# Reading an antibody interface on an MmcQ/YjbR family protein

The surface covered by this antibody Fv consisted of a short, acidic helix, a short strand, and neighboring loops rich in prolines and aromatic side chains. It belonged to an MmcQ/YjbR family DNA-binding protein from Acidobacteriaceae. Every structure and binding outcome below was computed, and none was measured.

Target sequence: MDAERARAFLLKMPHVVETLQWGNNLVFWVGDKAIGGKMFVLIDLDRGDKAIVSYAAGPERYGELLELDGLIPAPYMARIFWVAAGHWGAHKDSDWERELTAAYELTMRKLPPKVVRVLALPAAERKRVVAAARKAAKAKR

Starting Fv: VH: EVQLQQSGAELVRPGASVKLSCTASGFTITKYHMHWVKQRPEQGLEWIGRIYAKRGKTRYAPKFQDKATITADTSSNTAYLQLSSLTSEDTAVYYCTRANAKLPLAMDYWGQGTTLTVSS VL: DIQMTQTTSSLSASLGDRVTISCRASQDIYLSLNWYQQKPDGTVKLLIYYADTLQSGVPSRFSGSGSGTDYSLTISNLEQEDIATYFCQQSFSARYTFGGGTKLEIK

This is the structural model for those sequences.
């Protein structure tokens, strides 16, 4: 696994949106940020030596995952039960796909009801709602 | 009510081994990491190691890798600390404690401690 | 391994005082810092976890702060029951480490 392959895998999942945040961090959301979507994966493109990829593990799996070699508490995100890897070799490719899918599913289940309603709209309507929300957020800046 | 009940004080000879126990009530040890901590007289707390009882996986501080063996018996809800080749430097109070994943892994409950005296 | 340093080994203060106990990590621990109280009888309790969150049942006169490598525990309005030794401990690494402790004496 590498950053490009992980990005391609993540973008195939429904309603996943990619942003560039906090310098060179590639952040993946379930639902657009502007409508209240939630982060579930972060990839550090500056190749941080401790945490190049971080993902939502959830409270049930957090402790068990930290028993694996190469996994650490995600910097600043341990309170919300994120884990991080320092290199892509911390999991095999199939394990990465399973972990990132589990992070997506966990995050989808936690979406606020109003976000879920937007995601359920027909695609054209959803795009208009998201575009309006992005415009409103930019104007408030 | 969460409690960790540790075995009683031990007086042992140099060169012997000892096995200390820590029995949990109010929770199941398979859902937690169980830790052991050493405190010599007039000294601070030293982390010995931990066990993830569900899988039996252990981690140790480097100082204790050849001294300590941590095990768990899930049927009796009990964690154990075995210390080998005892010397006077092993004279200490030994605490068991659990790490709660939701705090994220802070040690939220501690046993009462077991005093070990190694005397020639 | 991550070294935790409490440079003050002993501290004396009066009832009602505000005291601050410092803790420094040898590297960034990203708020994975916990505080424990050990009473003179040996009883150990968790006070604060994840740098600033108060454990259930702990009086609100205890507070934690800090980030990066530098953390502190503050006790406001000292009471007699606060006679204890206070330890910081990091949980960022799989191998936990404690500070050397700060013994608090009143008067």
């Amino acid at each position: 696994m590498d950053a490009e392959r992980a990005r391609a895998f993540l973008l195939k999942m429904p309603h996943v949106v990619e942003t560039l945040q906090w310098g060179n961090n590639l952040v993946f959301w379930v639902g657009d940020k502007a409508i209240g979507g939630k982060m579930f994966v972060l990839i550090d493109l500056d190749r941080g030596d401790k945490a190049i990829v971080s993902y939502a593990a959830g409270p049930e799996r957090y402790g068990e995952l930290l028993e694996l070699d190469g996994l650490i508490p995600a910097p600043y995100m341990a309170r919300i039960f994120w884990v991080a890897a320092g290199h892509w070799g911390a999991h095999k490719d199939s394990d990465w796909e399973r972990e990132l899918t589990a992070a997506y599913e966990l995050t989808m289940r936690k979406l606020p009801p109003k976000v879920v309603r937007v995601l359920a709209l027909p695609a054209a309507e959803r795009k208009r709602v998201v575009a309006a929300a992005r415009k409103a957020a930019k104007a408030k800046r | 009510e969460v409690q960790l009940q540790q075995s009683g004080a031990e007086l042992v000879r140099p060169g012997a081994s000892v096995k200390l126990s820590c029995t949990a009530s109010g929770f199941t040890i398979t859902k937690y990491h169980m830790h052991w901590v050493k405190q010599r007289p007039e000294q601070g707390l030293e982390w010995i190691g931990r066990i993830y009882a569900k899988r039996g996986k252990t981690r140790y501080a480097p100082k204790f890798q050849d001294k300590a063996t941590i095990t768990a018996d899930t049927s009796s809800n009990t964690a154990y600390l075995q210390l080998s080749s005892l010397t006077s430097e092993d004279t200490a109070v030994y605490y068991c404690t659990r790490a709660n994943a939701k705090l994220p892994l802070a040690m939220d409950y501690w046993g009462q401690g077991t005093t070990l005296t190694v005397s020639s | 391994d991550i070294q935790m340093t409490q440079t003050t080994s002993s501290l004396s203060a009066s009832l009602g005082d505000r005291v601050t106990i410092s803790c420094r990590a040898s590297q960034d621990i990203y708020l994975s810092l916990n505080w424990y109280q050990q009473k003179p009888d040996g009883t150990v309790k968790l006070l604060i976890y994840y740098a600033d969150t108060l454990q259930s049942g702990v009086p609100s006169r205890f507070s934690g702060s800090g980030s990066g490598t530098d953390y502190s525990l503050t006790i406001s309005n000292l009471e007699q029951e606060d006679i204890a030794t206070y330890f910081c401990q990091q949980s960022f690494s799989a191998r936990y480490t404690f500070g050397g402790g700060t013994k608090l004496e009143i008067k």

H: and L: mark the binder's heavy and light chains, and residues without a prefix are the target's. Numbering runs sequentially along each chain and follows no antibody scheme. Each trial was built on the running best, initially the starting Fv.

## Trial 1. L:Y50K

L:Y50, in CDR-L2, lay against A78 and R79 and made backbone hydrogen bonds with Y76 and R79. Against the running best, the L:Y50K variant lost heavily on predicted affinity and was dropped.

No reliable pose emerged. Lysine removed an aromatic surface and brought positive charge toward R79, either of which could have hurt.

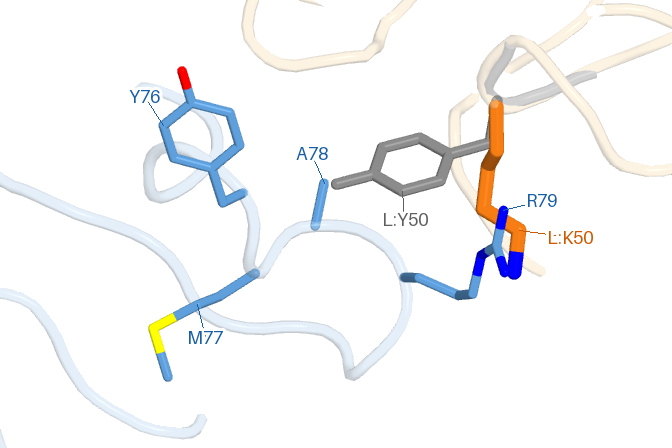
L:Y50K laid onto the starting pose near Y76, A78 and R79, with the old side chain gray, the new one orange and target residues blue. Each close-up shows one of several predicted models, with close polar atoms joined by dashes; the discussion ignores those that don't recur across predictions.

## Trial 2. H:K102G + L:F92L

H:K102, in CDR-H3, rested on P59, while L:F92, in CDR-L3, covered I72 and P73. For this variant, binding probably deteriorated sharply, and it was discarded.

Glycine only grazed F81, and leucine hardly reached I72 and P73. H:K57 and H:R59 also lost polar contacts with E67. Both smaller residues gave up packing, so neither could be blamed alone.

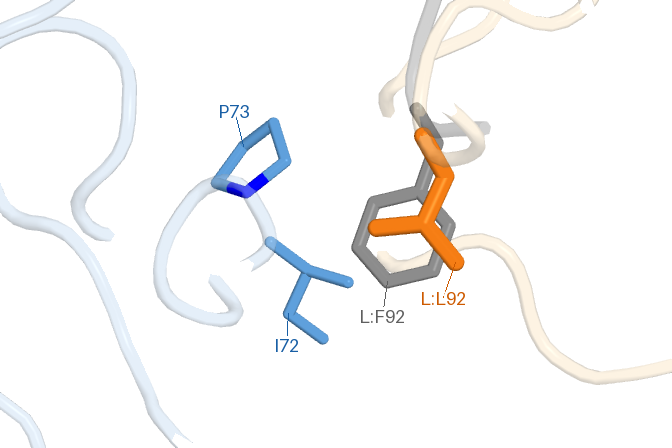
L:F92L beside I72 and P73.

## Trial 3. H:A101S + L:S91N

H:A101, in CDR-H3, brushed P59, Y62, G63 and F81, and L:S91, in CDR-L3, brushed P73. The pair seemed favorable to predicted binding and entered the running best.

Serine hydrogen-bonded to the backbone of P59 and G63, and H:K102 gained a salt bridge with E60. Asparagine remained at the fringe of P73. The new hydroxyl was the likelier cause, though it was not tested separately.

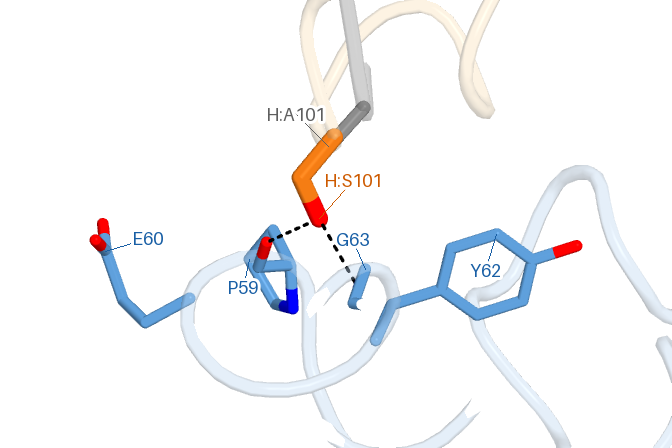
H:A101S beside P59, E60, Y62 and G63.

## Trial 4. H:H33D

H:H33, in CDR-H1, packed against G63 and E67, hydrogen-bonding to E67 and the G63 backbone. With H:H33D, the binder was predicted to bind less avidly, so histidine stayed.

Aspartate placed a negative charge close to E67. Repulsion had presumably taken the place of a useful hydrogen bond.

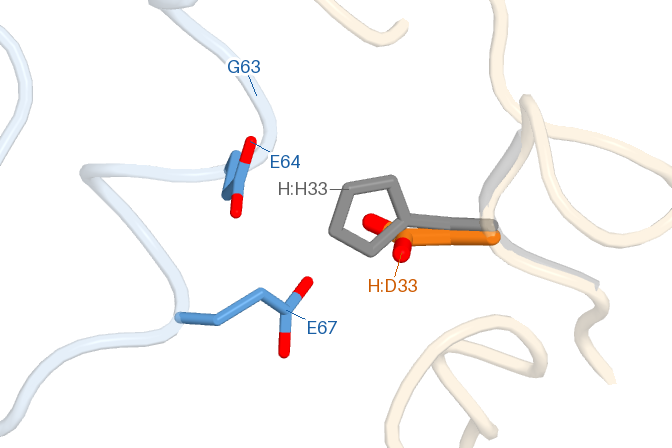
H:H33D beside G63, E64 and E67.

## Trial 5. H:R55N + H:P104T + L:D52W

H:R55, in CDR-H2, formed a salt bridge with E64, as did L:D52, in CDR-L2, with R79. H:P104, in CDR-H3, touched Y62 and A78. With these replacements, the binder was expected to bind far less tightly, and none was kept.

The variant could not be placed with confidence. Removing charged partners on both chains may have mattered, but the individual effects were unresolved.

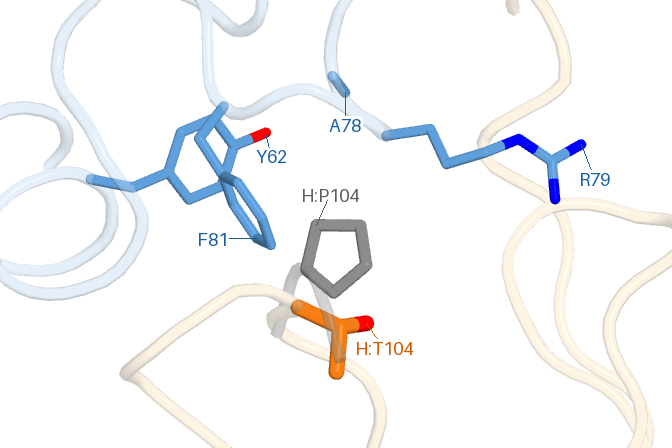
H:P104T laid onto the earlier pose near Y62, A78, R79 and F81.

## Trial 6. H:S101V + L:Y50W

H:S101 bonded to the backbone of P59 and G63. L:Y50 bonded to that of Y76 and lay against A78 and R79. When the pair was introduced, modelled binding declined, and the running best stood.

Valine packed against Y62 and F81, and tryptophan against Y76, A78 and R79, but both positions lost their hydrogen bonds. The H:K102 bridge to E60 also disappeared. Added nonpolar contact apparently did not compensate.

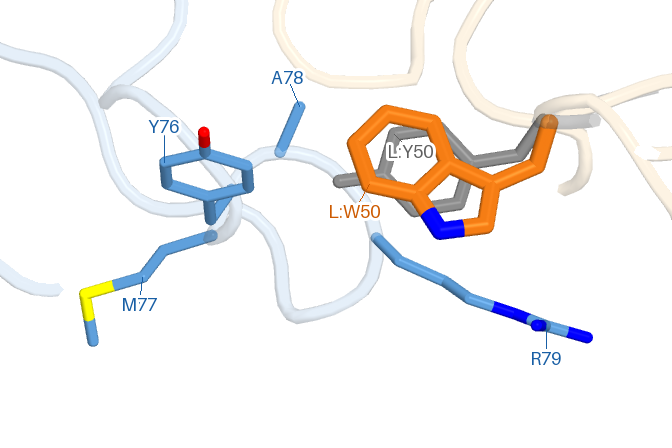
L:Y50W beside Y76, M77, A78 and R79.

## Trial 7. H:P104L

H:P104 sat against Y62 and A78. The H:P104L variant won on predicted affinity and became the running best.

Leucine kept those contacts and reached F81, while H:L105 gained contact with L66. Better filling of this hydrophobic patch probably outweighed the loss of H:K57 packing on E67 and of the L:Y50 hydrogen bond to Y76.

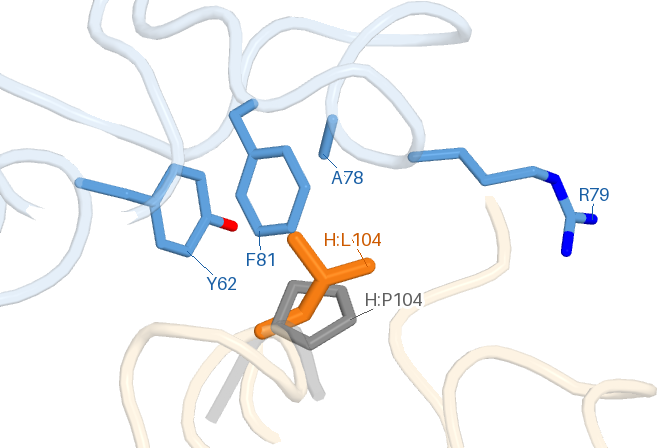
H:P104L beside Y62, A78, R79 and F81.

## Trial 8. L:F92I

L:F92 spanned I72 and P73. For the L:F92I variant, binding probably deteriorated, so phenylalanine was retained.

Isoleucine held only P73, and H:K102 slipped off P59. Hydrophobicity alone seemed insufficient here, where a broad ring could cover more of the strand.

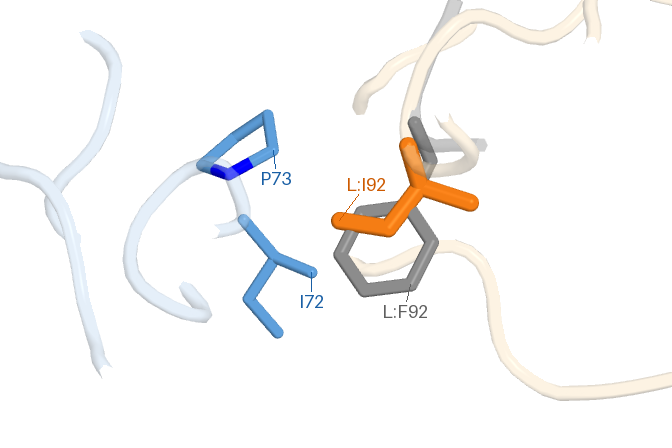
L:F92I beside I72 and P73.

## Trial 9. H:S101L + L:T53I

H:S101 hydrogen-bonded to the P59 and G63 backbone, and L:T53, in CDR-L2, to R79. Together, the replacements appeared strongly unfavorable to predicted binding and were set aside.

Isoleucine packed against R79, but leucine made only glancing contact with P59, G63 and F81. H:K102 lost P59 and E60, and H:L105 lost G63. This pointed to a disturbed CDR-H3, without excluding a cost from L:T53I.

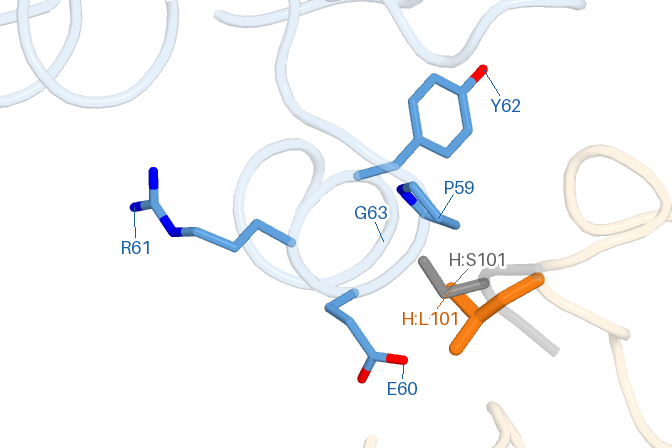
H:S101L beside P59, E60, Y62 and G63.

## Trial 10. H:R59M + L:T53L + L:Y96W

H:R59, in CDR-H2, bonded to the E67 backbone and formed a salt bridge with D69. L:T53 hydrogen-bonded to R79, and L:Y96, in CDR-L3, had no lasting target contact. With these replacements, the binder was predicted to bind more avidly, and all were carried forward.

Leucine packed against R79, whose long side chain offers nonpolar surface, and H:Y52 gained a hydrogen bond to E64. Neither methionine nor tryptophan touched the target consistently. The contacts did not fully explain the gain, and no single replacement could be credited.

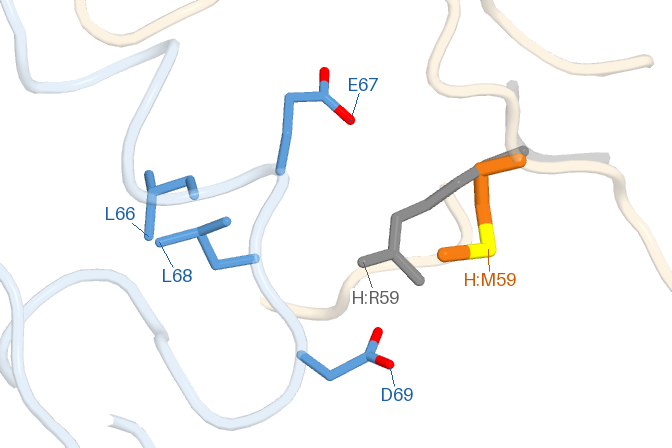
H:R59M beside L66, E67, L68 and D69.

## Trial 11. H:R50Q + H:Y52F + H:R55A

In CDR-H2, H:R50 formed a salt bridge with E67, and H:R55 with E64. H:Y52 lay against both glutamates and hydrogen-bonded to E64. With these replacements, the binder was expected to bind less tightly, and they were rejected.

Glutamine still hydrogen-bonded to E67, phenylalanine kept only the packing, and alanine lost contact. Together they probably left the acidic helix with too few charged and polar partners.

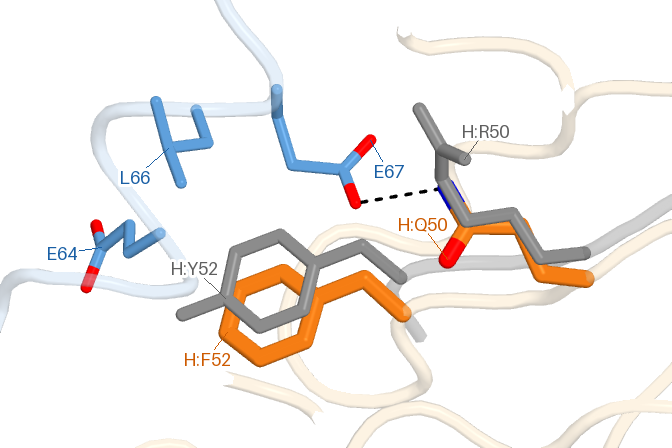
H:Y52F and H:R50Q beside E64, L66 and E67.

## Trial 12. H:S101H

H:S101 pointed its hydroxyl at the backbone of P59 and G63. When H:S101H was introduced, modelled binding declined steeply, so serine stayed.

Histidine merely skimmed P59, E60, Y62, G63 and F81. H:Y52 lost its bond to E64, and H:K102 left P59. Although polar, the ring was probably too large to bond as serine had.

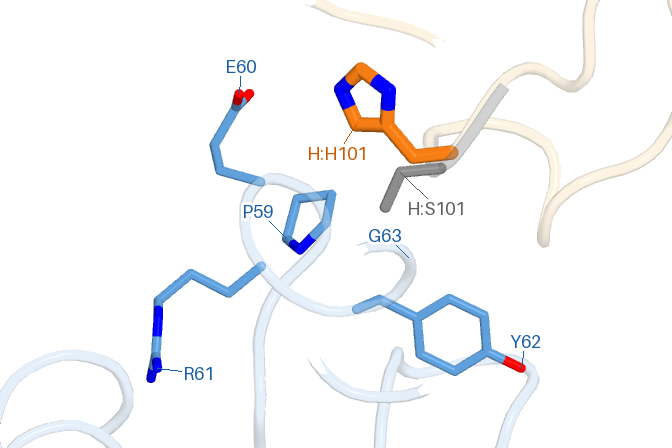
H:S101H beside P59, E60, Y62 and G63.

## Trial 13. H:L104F + L:F92Q

H:L104 contacted Y62, A78 and F81, while L:F92 contacted K50, I72 and P73. This variant lost by a wide margin on predicted affinity and was not adopted.

Phenylalanine kept leucine's contacts and added R79. Glutamine packed against P73 and bonded to its backbone but gave up K50 and I72. Losing the ring at L:92 plausibly hurt, as in trial 8, though crowding at H:104 remained possible.

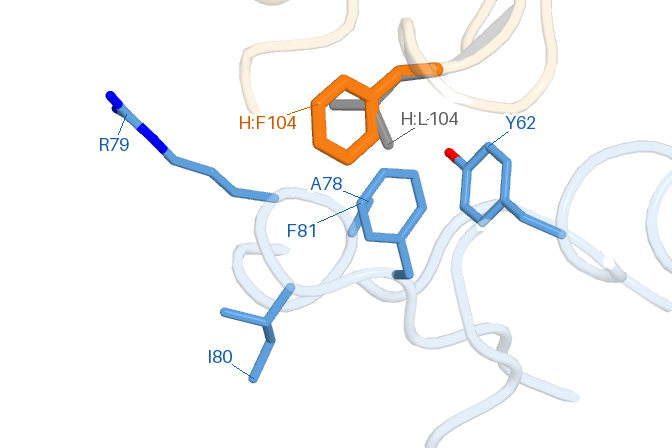
H:L104F beside Y62, A78, R79 and F81.

## Trial 14. H:L104T

H:L104 filled the patch formed by Y62, A78 and F81. For the H:L104T variant, binding probably weakened, and leucine was kept.

Threonine reached only Y62. It seemed too short and polar for the patch, and a new bond from H:H33 to the G63 backbone did not make up the difference.

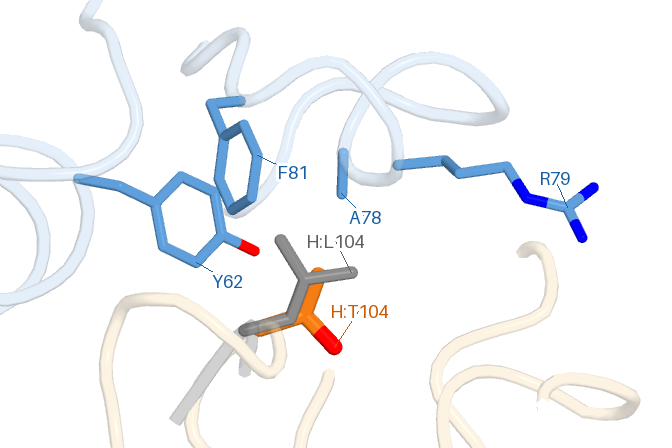
H:L104T beside Y62, A78, R79 and F81.

## Trial 15. H:S101I

H:S101 linked CDR-H3 to the backbone of P59 and G63. H:S101I appeared highly unfavorable to predicted binding and was discarded.

Isoleucine packed against Y62 but could not make serine's hydrogen bonds. H:Y52 and H:K54 lost their polar contacts with E64, and H:K57 its bridge to D69. The extra bulk may have shifted CDR-H2 as well.

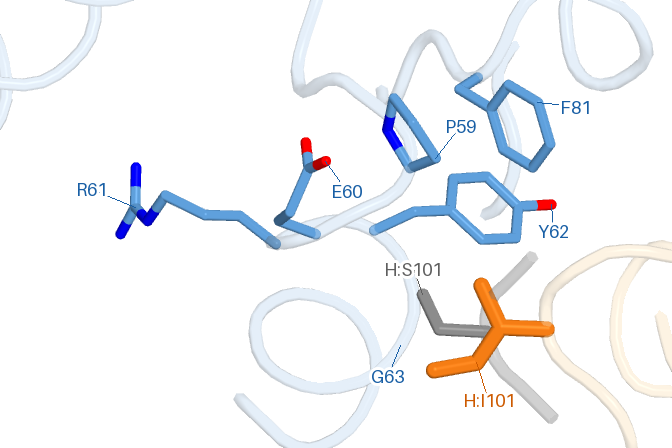
H:S101I beside P59, Y62, G63 and F81.

## Trial 16. H:Y52L

H:Y52 lay across E64 and E67 and hydrogen-bonded to E64. With H:Y52L, the binder was predicted to bind less avidly, so tyrosine remained.

Leucine touched only E67. Both the reach of the ring and its hydroxyl were probably useful for engaging E64.

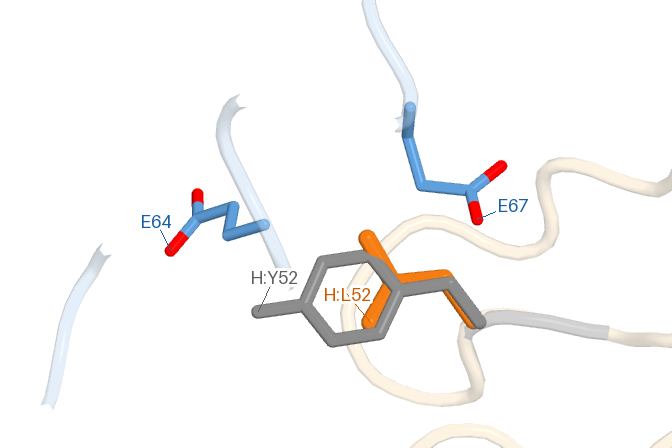
H:Y52L beside E64 and E67.

## Trial 17. H:S101W

H:S101 held its backbone hydrogen bonds with P59 and G63. With H:S101W, the binder was expected to bind much less tightly, and the running best was unchanged.

Tryptophan lay against E60, G63 and E64, while H:K102 lost P59 and H:L105 lost G63. Like the other larger residues tried here, it gave up the backbone bonds and seemed to displace neighboring contacts.

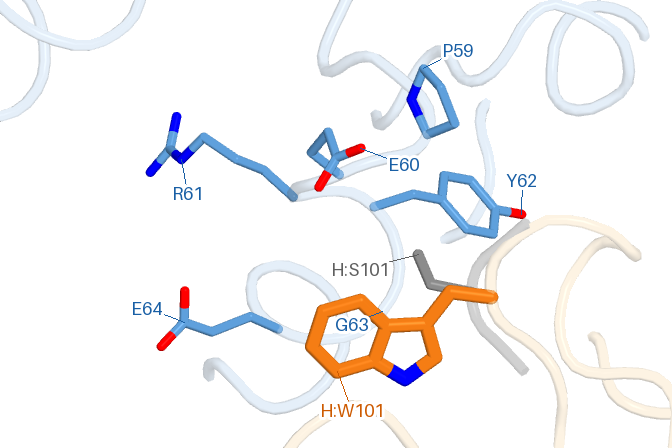
H:S101W beside P59, E60, G63 and E64.

## The resulting design

The overall best came from trial 10 and carried H:R59M + H:A101S + H:P104L + L:T53L + L:S91N + L:Y96W. It was predicted to bind far better than the starting Fv, with a confidently modelled interface.

Final Fv: VH: EVQLQQSGAELVRPGASVKLSCTASGFTITKYHMHWVKQRPEQGLEWIGRIYAKRGKTMYAPKFQDKATITADTSSNTAYLQLSSLTSEDTAVYYCTRANSKLLLAMDYWGQGTTLTVSS VL: DIQMTQTTSSLSASLGDRVTISCRASQDIYLSLNWYQQKPDGTVKLLIYYADLLQSGVPSRFSGSGSGTDYSLTISNLEQEDIATYFCQQNFSARWTFGGGTKLEIK

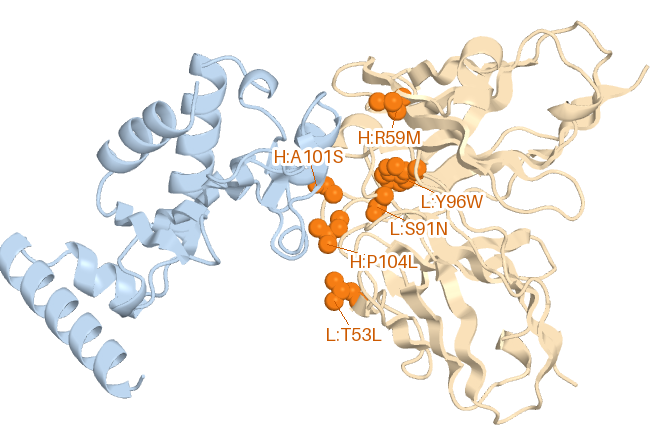
The final complex, with the target pale blue, the binder pale orange and side chains differing from the start as orange spheres.

## What this target wants from a binder

The predictions favored a small hydrogen-bonding serine at H:101, facing the P59 and G63 backbone, and a leucine at H:104, covering Y62, A78 and F81. Every variant with a larger residue at H:101 fared worse, as did shortening H:104 to threonine.

Along the helix, they favored hydrogen-bond donors and positive charge: H:H33 and H:R50 for E67, and H:Y52, H:K54 and H:R55 for E64. H:K57 and H:K102 paired with nearby D69 and E60, whereas H:R59 was dispensable in the combination tried.

On the light chain, they favored L:F92 over I72 and P73, and L:Y50 against A78 and R79, with L:D52 and L:L53 also meeting R79. The changes to avoid were an acidic residue beside E67, a lysine facing R79, and the loss of the ring at H:52 or L:92.